# An antibody Fv against a HigA family antidote

The starting design is an antibody Fv whose VH and VL loops rest on helices and connecting loops of an addiction module HigA family antidote from Pseudomonadota. All structures and outcomes here are computed, and none has been confirmed by experiment.

Target: MNPIDGLRPVHPGEILCEDFLVPLGLSVNALAHALRVPATRLHEVVKERRAVTPDTALRLARYFGADAQSWLIFRPAST

Starting Fv: VH: EVQLVESGGGLVQPGGSLRLSCAASGFTFSNYRMNWVRQAPGKGLEWVSYINAEGEIIYYADSVKGRFTISRDNAKNSLYLQMNSLRAEDTAVYYCARDSDPDDYPPGSLPMEYWGQGTLVTVSS VL: DIVMTQSPLSLPVTPGEPASISCRSSQSLVDIDGYNWLDWYLQKPGQSPQLLIYLASNRASGVPDRFSGSGSGTDFTLKISRVEAEDVGVYYCMQDTKRFTFGQGTRLEIK

Structure prediction before any mutation:
Amino acid sequence: MNPIDGLRPVHPGEILCEDFLVPLGLSVNALAHALRVPATRLHEVVKERRAVTPDTALRLARYFGADAQSWLIFRPAST
Amino acid sequence: EVQLVESGGGLVQPGGSLRLSCAASGFTFSNYRMNWVRQAPGKGLEWVSYINAEGEIIYYADSVKGRFTISRDNAKNSLYLQMNSLRAEDTAVYYCARDSDPDDYPPGSLPMEYWGQGTLVTVSS
Amino acid sequence: DIVMTQSPLSLPVTPGEPASISCRSSQSLVDIDGYNWLDWYLQKPGQSPQLLIYLASNRASGVPDRFSGSGSGTDFTLKISRVEAEDVGVYYCMQDTKRFTFGQGTRLEIK
Repeated sequence: MNPIDGLRPVHPGEILCEDFLVPLGLSVNALAHALRVPATRLHEVVKERRAVTPDTALRLARYFGADAQSWLIFRPAST
Repeated sequence: EVQLVESGGGLVQPGGSLRLSCAASGFTFSNYRMNWVRQAPGKGLEWVSYINAEGEIIYYADSVKGRFTISRDNAKNSLYLQMNSLRAEDTAVYYCARDSDPDDYPPGSLPMEYWGQGTLVTVSS
Repeated sequence: DIVMTQSPLSLPVTPGEPASISCRSSQSLVDIDGYNWLDWYLQKPGQSPQLLIYLASNRASGVPDRFSGSGSGTDFTLKISRVEAEDVGVYYCMQDTKRFTFGQGTRLEIK
């Protein structure tokens, strides 16, 4: 699950959706409530329209037990 | 109140370049995601490009990828579309569009609520 | 690569009568929260597009209640309960899952 090999850039929203939300049956609204972040922010991350901030990365790491850095590593390239 | 004014359209030869601008007023431009949408004469709407509020996340339609560059200058309340290697099929009216205020909509729903008047780009020999 | 297909492409209507426009997507537009990421826009003659409906069924600010949206998954409908002269124009559905794709448009005409 660690995307450090960099063979293709992957937005953290894809990882969040495909590796966590879908397998766990967890909705975006439910996760946003649990993390105490705005639901719109998380929907935008899942749609790959918003970057994961360090604050959101820390909350995700705390909730799922993963390292916060892994939520920041595969930001999509601009341009 | 909310205003979006496109400019920079004109006649250009195939292979040429053109830069479109969209001047925003009546809202805090730096808080909003922006889009370019185009419409060929007598045809339907086609989404062209997206840029988030910070300018960090950018997407293009496949038809323009590699040729067009979207950018924004939040200090000048301006959105831009640099169009290179223009083709006849790029002939269209180009609109800039602002997403909706997230406080007015259910979580995640940010439809394109405000549109400019459009600027015409004609690519012809 | 979500394809949006509208029908009919041309819709003549007598004023005061209802109108119905169909929009179908090549993939489901419903997410895990139950939201259907489908919007409707109207472009009146000589004007820029304006938002009518978001999330399949919610009217945008200032849109009269004679406009209603319904549907889920892949099949969506826009209804106008009583068509008025100012409703003339081209109606577009648009999917808003990750990218944006417009349908080809439905031209509504009086008579």

Numbering is sequential along each chain, and residues without a VH or VL label are the target's. CDR-H2 and CDR-L3 meet the charged stretch from Lys47 to Arg50, CDR-H3 lies against Ala39, Thr40 and Glu44, and CDR-L1 covers Gly25 through Asn29 and His43. Each round is compared with the running best, initially this design.

## Round 1: VH Y50T, E56L and G108A

VH Tyr50 rests against Arg49 and hydrogen-bonds to its backbone. VH Glu56 makes a backbone hydrogen bond with Ser78, as VH Gly108 does with Thr40 and Lys47. When you put these substitutions into the binder, predicted affinity falls. The variant cannot be placed reliably, so the cause stays open.

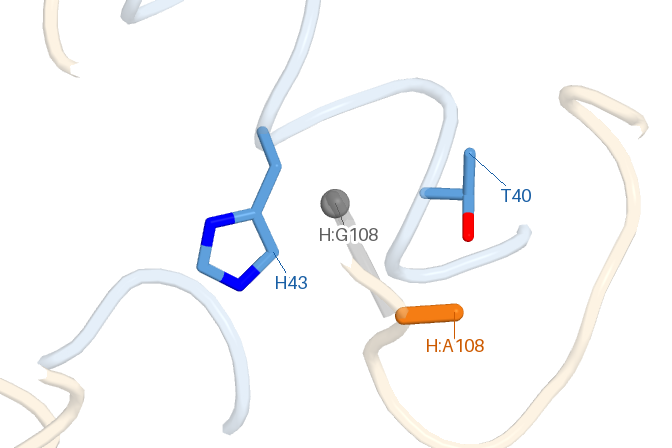
VH G108A near Thr40 and His43, overlaid on the earlier pose, with old side chains gray, new ones orange and target residues blue. Throughout, dashed lines are the polar contacts of just the one model drawn; some don't hold up in repeat predictions, and the text doesn't count them.

## Round 2: VH R33M and Y50T

VH Arg33 salt-bridges Glu44 but sits near the like-charged Arg50, while VH Tyr50 holds Arg49. Swapping in R33M and Y50T is expected to leave a weaker binder. No dependable pose emerges, though threonine is probably too short to replace the ring.

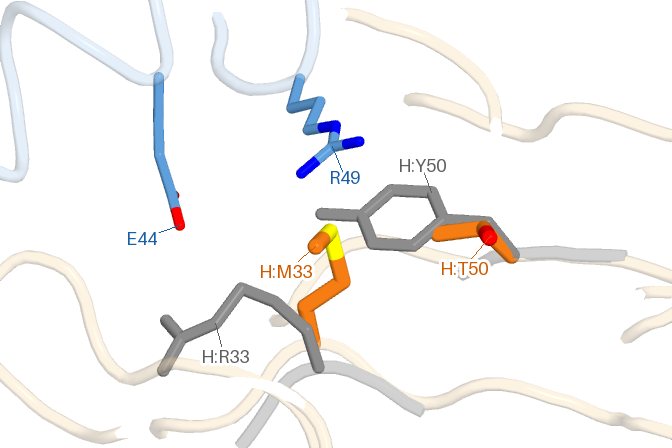
VH R33M and Y50T with Glu44 and Arg49.

## Round 3: VL D33N and R99Y

VL Asp33 hydrogen-bonds to Ser27, Asn29 and the backbone of Val28 and Asn29; VL Arg99 only grazes Arg49. The pair sharply reduces predicted affinity, and the pose is uncertain. Carboxylates suit the exposed backbone amides at a helix start, so an uncharged asparagine may serve less well.

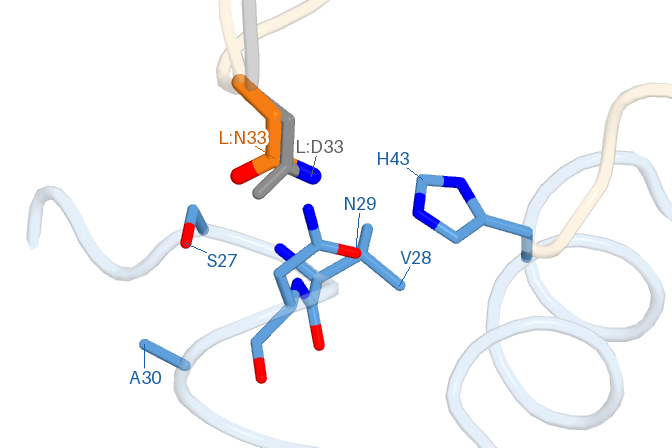
VL D33N, overlaid on the earlier pose, beside Ser27, Val28, Asn29 and His43.

## Round 4: VH N52V and P107E

VH Asn52 brushes Arg49, and VH Pro107 sits against Ala39. With N52V and P107E in the binder, computed affinity falls steeply. There is no trustworthy pose, but losing proline could loosen CDR-H3.

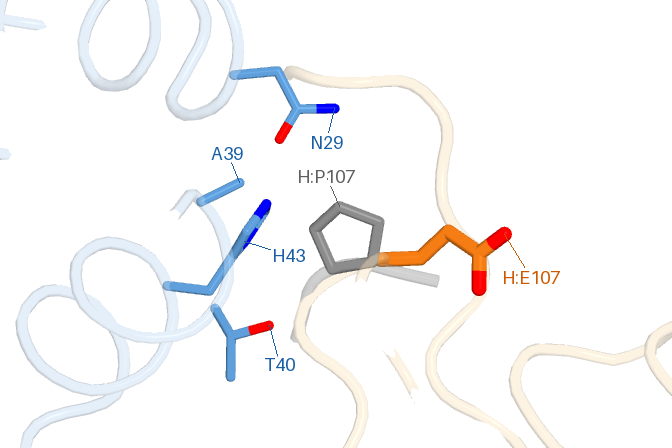
VH P107E with Asn29, Ala39, Thr40 and His43.

## Round 5: VH Y50A and P107I

These substitutions replace the VH rings lying against Arg49 and Ala39, respectively. Swapping them in gives a weaker binder in the model. VH Ala50 makes no lasting contact, VH Ile107 merely skims Thr40 and His43, and VH Gly108 releases Lys47. New contacts to Arg49 from VH Arg33 and VL Thr97 apparently cannot compensate.

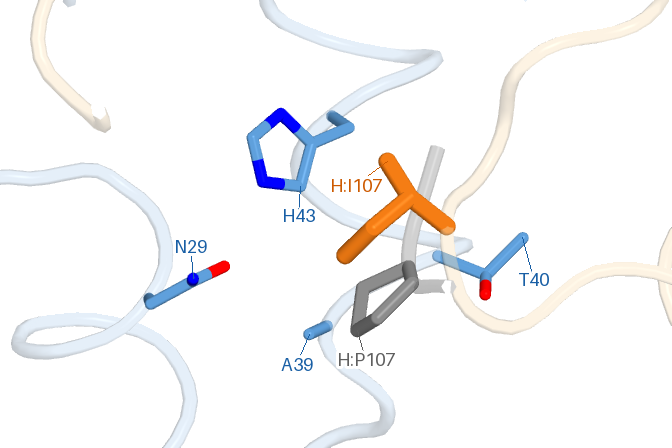
VH P107I with Asn29, Ala39, Thr40 and His43.

## Round 6: VH A53E and VL I32N

VH Ala53 has no stable contact, and VL Ile32 leans on Gly25, Leu26 and Ser27. The pair enhances predicted affinity and becomes the running best. VH Glu53 salt-bridges Arg50, despite nearby Glu44, and VL Asn32 hydrogen-bonds to the Leu26 backbone. Either polar pairing could explain the gain.

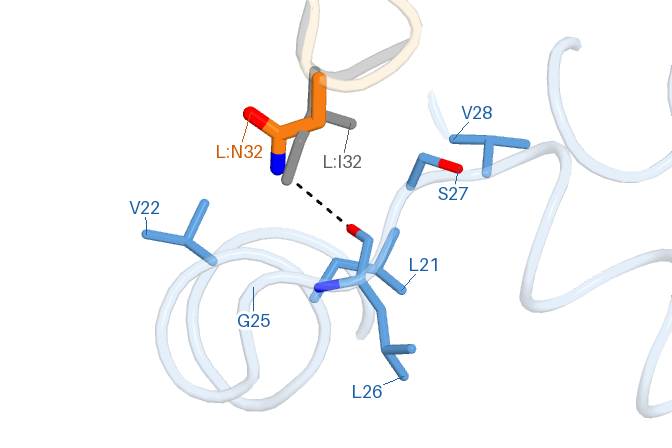
VL I32N beside Gly25, Leu26 and Ser27.

## Round 7: VH I57W and VL K98M

VH Ile57 lies along Arg49 and Arg50. VL Lys98 contacts Lys47, salt-bridges Glu48 and makes a backbone hydrogen bond with Arg49. When you put in tryptophan and methionine, predicted affinity drops sharply. Without a credible pose, crowding and the lost charge are both plausible causes.

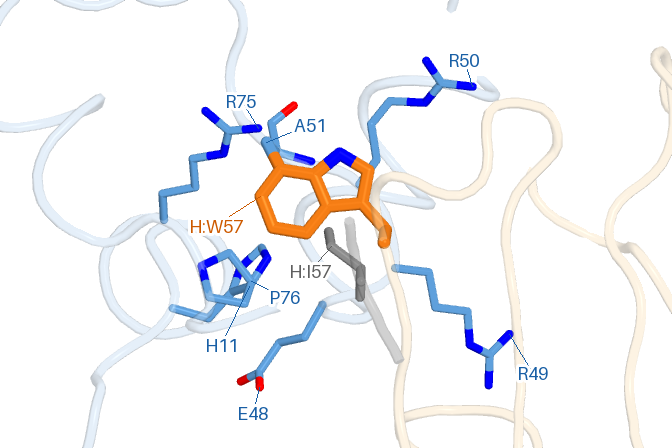
VH I57W with Glu48, Arg49, Arg50 and Ala51.

## Round 8: VH F29L, VH R33N and VL W37F

VH Phe29 makes no consistent contact, VH Arg33 lies by Glu44 and Arg50, and VL Trp37 rests on Lys47. Swapping in all three is predicted to leave a stronger binder, and they carry forward.

VH Leu29 stays off the target, VH Asn33 just reaches Glu44, and VL Phe37 keeps Lys47. VH Asn52 takes over the Arg49 backbone bond from VH Tyr50, while VH Gly108 loses Thr40. Less repulsion from Arg50 may contribute, although round 2 shows that removing the arginine does not guarantee a gain.

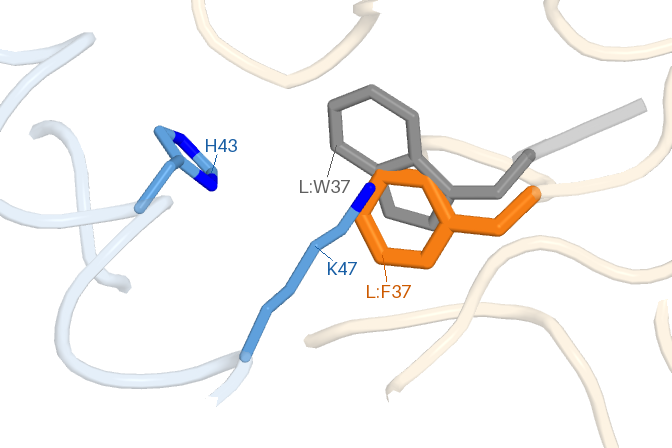
VL W37F with His43 and Lys47.

## Round 9: VH D99M and P102D

VH Asp99 sits near the like-charged Glu44, and VH Pro102 touches Thr40. The pair enhances computed affinity and joins the running best. VH Met99 grazes Arg49, while VH Asp102 keeps Thr40, adds a backbone hydrogen bond there and salt-bridges Arg50. VH Tyr50 regains its Arg49 bond. Moving negative charge from an acidic neighbor to a basic one probably helps.

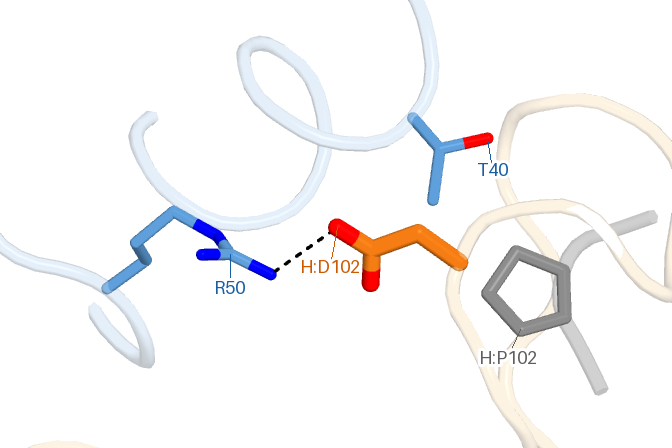
VH P102D with Thr40 and Arg50.

## Round 10: VH Y50Q and VL F37W

VH Tyr50 holds Arg49, and VL Phe37 lies on Lys47. With glutamine and the original tryptophan in their places, predicted affinity falls. VL Trp37 reaches His43 as well as Lys47, but VH Gln50 scarcely meets Arg49, and VH Glu54 loses a salt bridge to Arg50. The missing tyrosine ring is a likely factor.

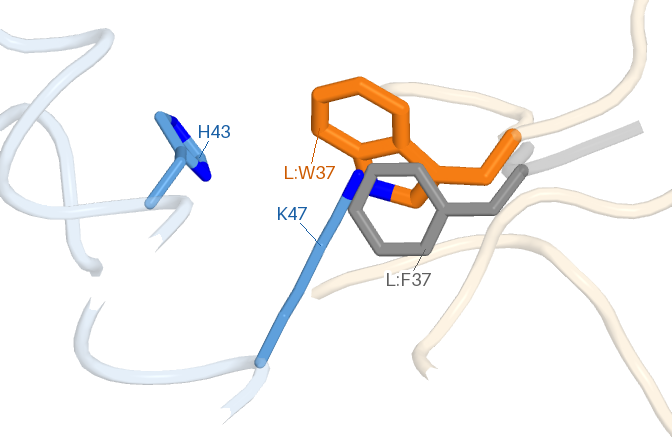
VL F37W with His43 and Lys47.

## Round 11: VH D102E and P107E

VH Asp102 engages Thr40 and Arg50, and VH Pro107 covers Ala39. Swapping in two glutamates is expected to leave a much weaker binder. VH Glu102 salt-bridges Arg41 and Arg50, and VH Glu107 makes a backbone hydrogen bond with Thr40. Yet VH Gly108 and VL Lys98 lose Lys47, suggesting that the loop's new contacts come at a cost elsewhere.

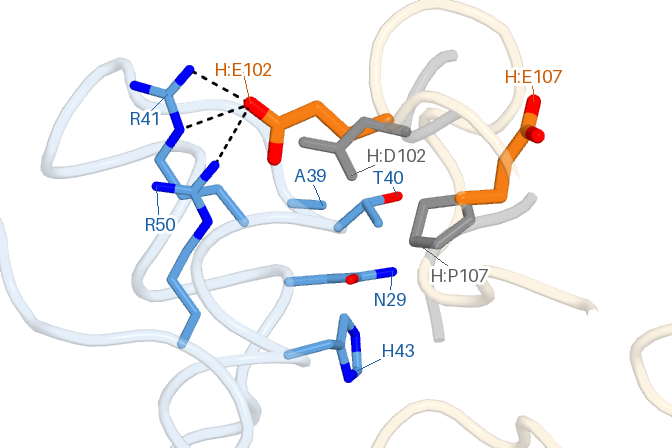
VH D102E and P107E with Ala39, Thr40, Arg41 and Arg50.

## Round 12: VH Y50T, VH P106M and VL D96S

VH Tyr50 lies against Arg49, VH Pro106 brushes Thr40, and VL Asp96 makes salt bridges and backbone hydrogen bonds with Lys47 and Arg49. The trio greatly reduces modelled affinity. The pose is unresolved, but stripping both a ring and a countercharge from Arg49 is plausibly costly.

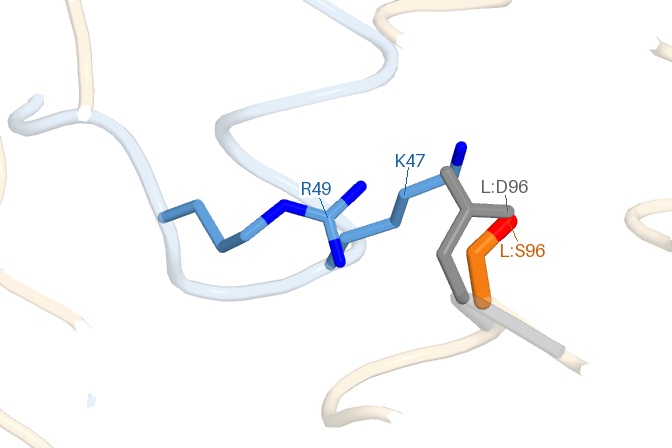
VL D96S with Lys47 and Arg49.

## Round 13: VH E53D and VL F100L

VH Glu53 pairs with Arg50, and VL Phe100 presses on Arg49. When you put in aspartate and leucine, predicted affinity falls. VH Asp53 keeps its salt bridge, but VH Asp102 loses its own, and VL Leu100 hardly reaches Arg49. A flat ring may suit that arginine better.

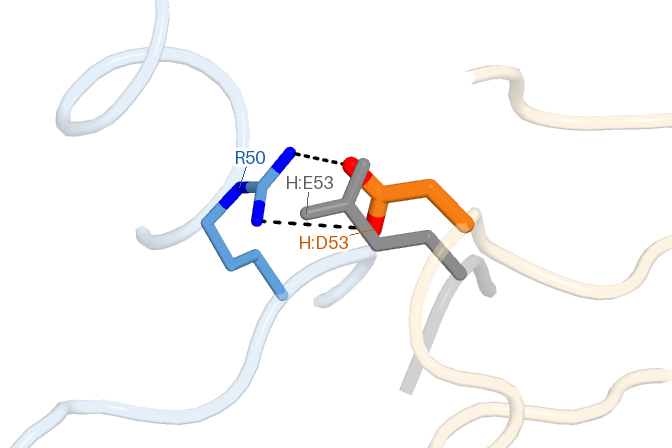
VH E53D with Arg50.

## Round 14: VH G108S, VL D31T and VL Y35F

VH Gly108 makes a backbone hydrogen bond with Lys47, VL Asp31 grazes His43, and VL Tyr35 hydrogen-bonds to Asn29 while resting on His43. Swapping in all three leaves a far weaker predicted binder.

VH Ser108 meets His43 instead of Lys47, and VL Thr31 loses contact. VL Phe35 still packs but lacks the hydroxyl, and VL Asp33 also loses its side-chain bond to Asn29. Those missing hydrogen bonds may explain the drop.

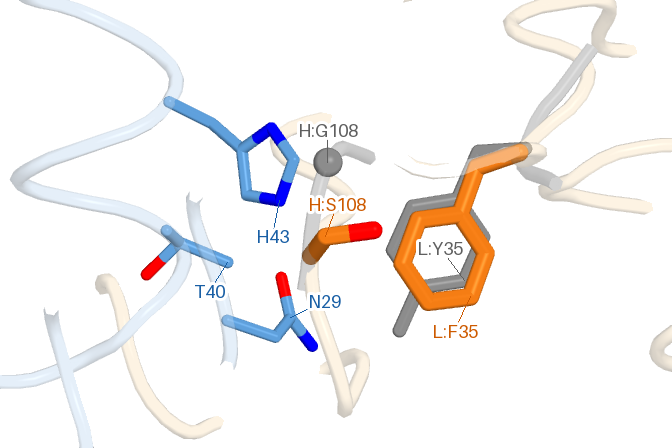
VH G108S and VL Y35F with Asn29, Thr40 and His43.

## Round 15: VL D33P and Y35R

VL Asp33 and VL Tyr35 together hydrogen-bond to the patch from Ser27 to Asn29. The pair of substitutions strongly reduces predicted affinity, and no convincing pose results. Proline cannot supply the carboxylate's bonds, which would fit round 3.

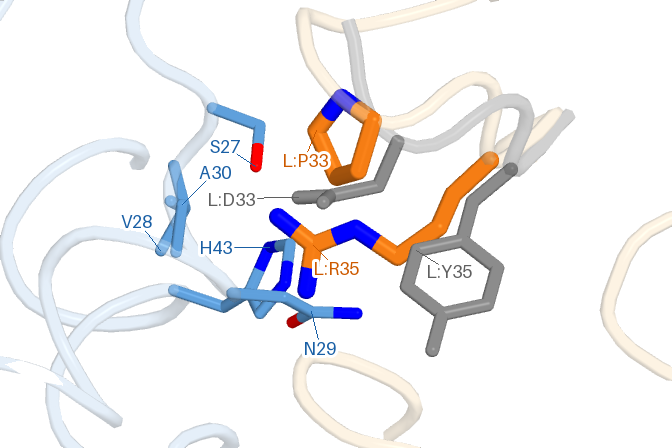
VL D33P and Y35R, overlaid on the earlier pose, with Ser27, Val28, Asn29 and His43.

## Round 16: VH D102E, VH P106S and VL N32L

VH Asp102 engages Thr40 and Arg50, VH Pro106 skims Thr40, and VL Asn32 now simply rests on Ser27. With these substitutions in, predicted affinity roughly holds, and the running best stays. VH Glu102 trades Arg50 for Arg41, VH Ser106 remains peripheral, and VL Leu32 touches Gly25 and Ser27. Since D102E is tolerated here, P107E is the likelier liability in round 11.

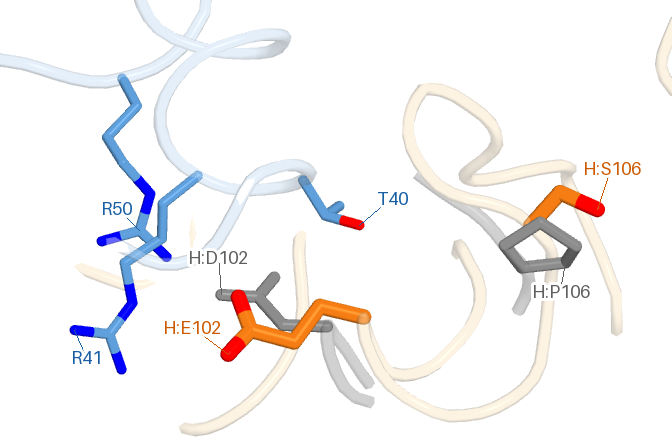
VH D102E and P106S with Thr40, Arg41 and Arg50.

## What this target wants

The best design comes from round 9 and carries VH F29L, R33N, A53E, D99M and P102D with VL I32N and W37F. Its predicted binding is far better than the start's, with moderate confidence in the interface.

Final Fv: VH: EVQLVESGGGLVQPGGSLRLSCAASGFTLSNYNMNWVRQAPGKGLEWVSYINEEGEIIYYADSVKGRFTISRDNAKNSLYLQMNSLRAEDTAVYYCARMSDDDDYPPGSLPMEYWGQGTLVTVSS VL: DIVMTQSPLSLPVTPGEPASISCRSSQSLVDNDGYNFLDWYLQKPGQSPQLLIYLASNRASGVPDRFSGSGSGTDFTLKISRVEAEDVGVYYCMQDTKRFTFGQGTRLEIK

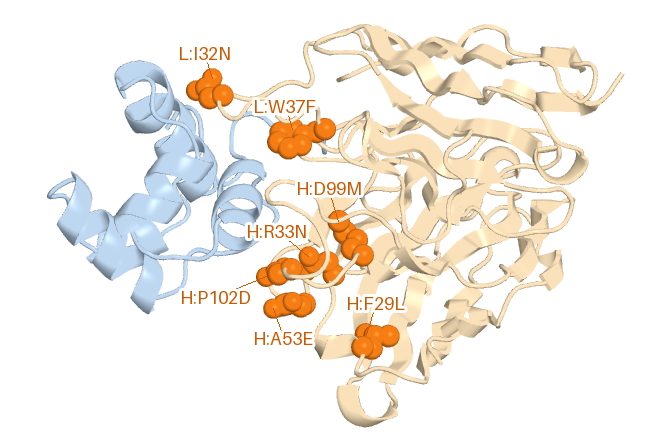
The final complex, with the target pale blue, the binder pale orange and substituted side chains as orange spheres.

No substitution is tested alone, so individual preferences remain inferences. The predictions favor acids facing the basic stretch: VH Glu53, Glu54 and Asp102 at Arg50, and VL Asp96 at Lys47 and Arg49, with VL Lys98 answering Glu48. They favor aromatic rings against the long basic side chains, namely VH Tyr50 and VL Phe100 on Arg49 and VL Phe37 on Lys47, with compact VH Ile57 alongside. Around Asn29 they favor the carboxylate of VL Asp33 and the hydroxyl of VL Tyr35, whereas VL position 32 appears tolerant.

The predictions argue against replacing VH Tyr50, Pro107 or Gly108, or VL Asp33 or Tyr35, since every variant that does so fares worse. They also suggest avoiding an acid at VH position 99, near Glu44, and extra contacts gained at the expense of the hold on Lys47 and Arg49.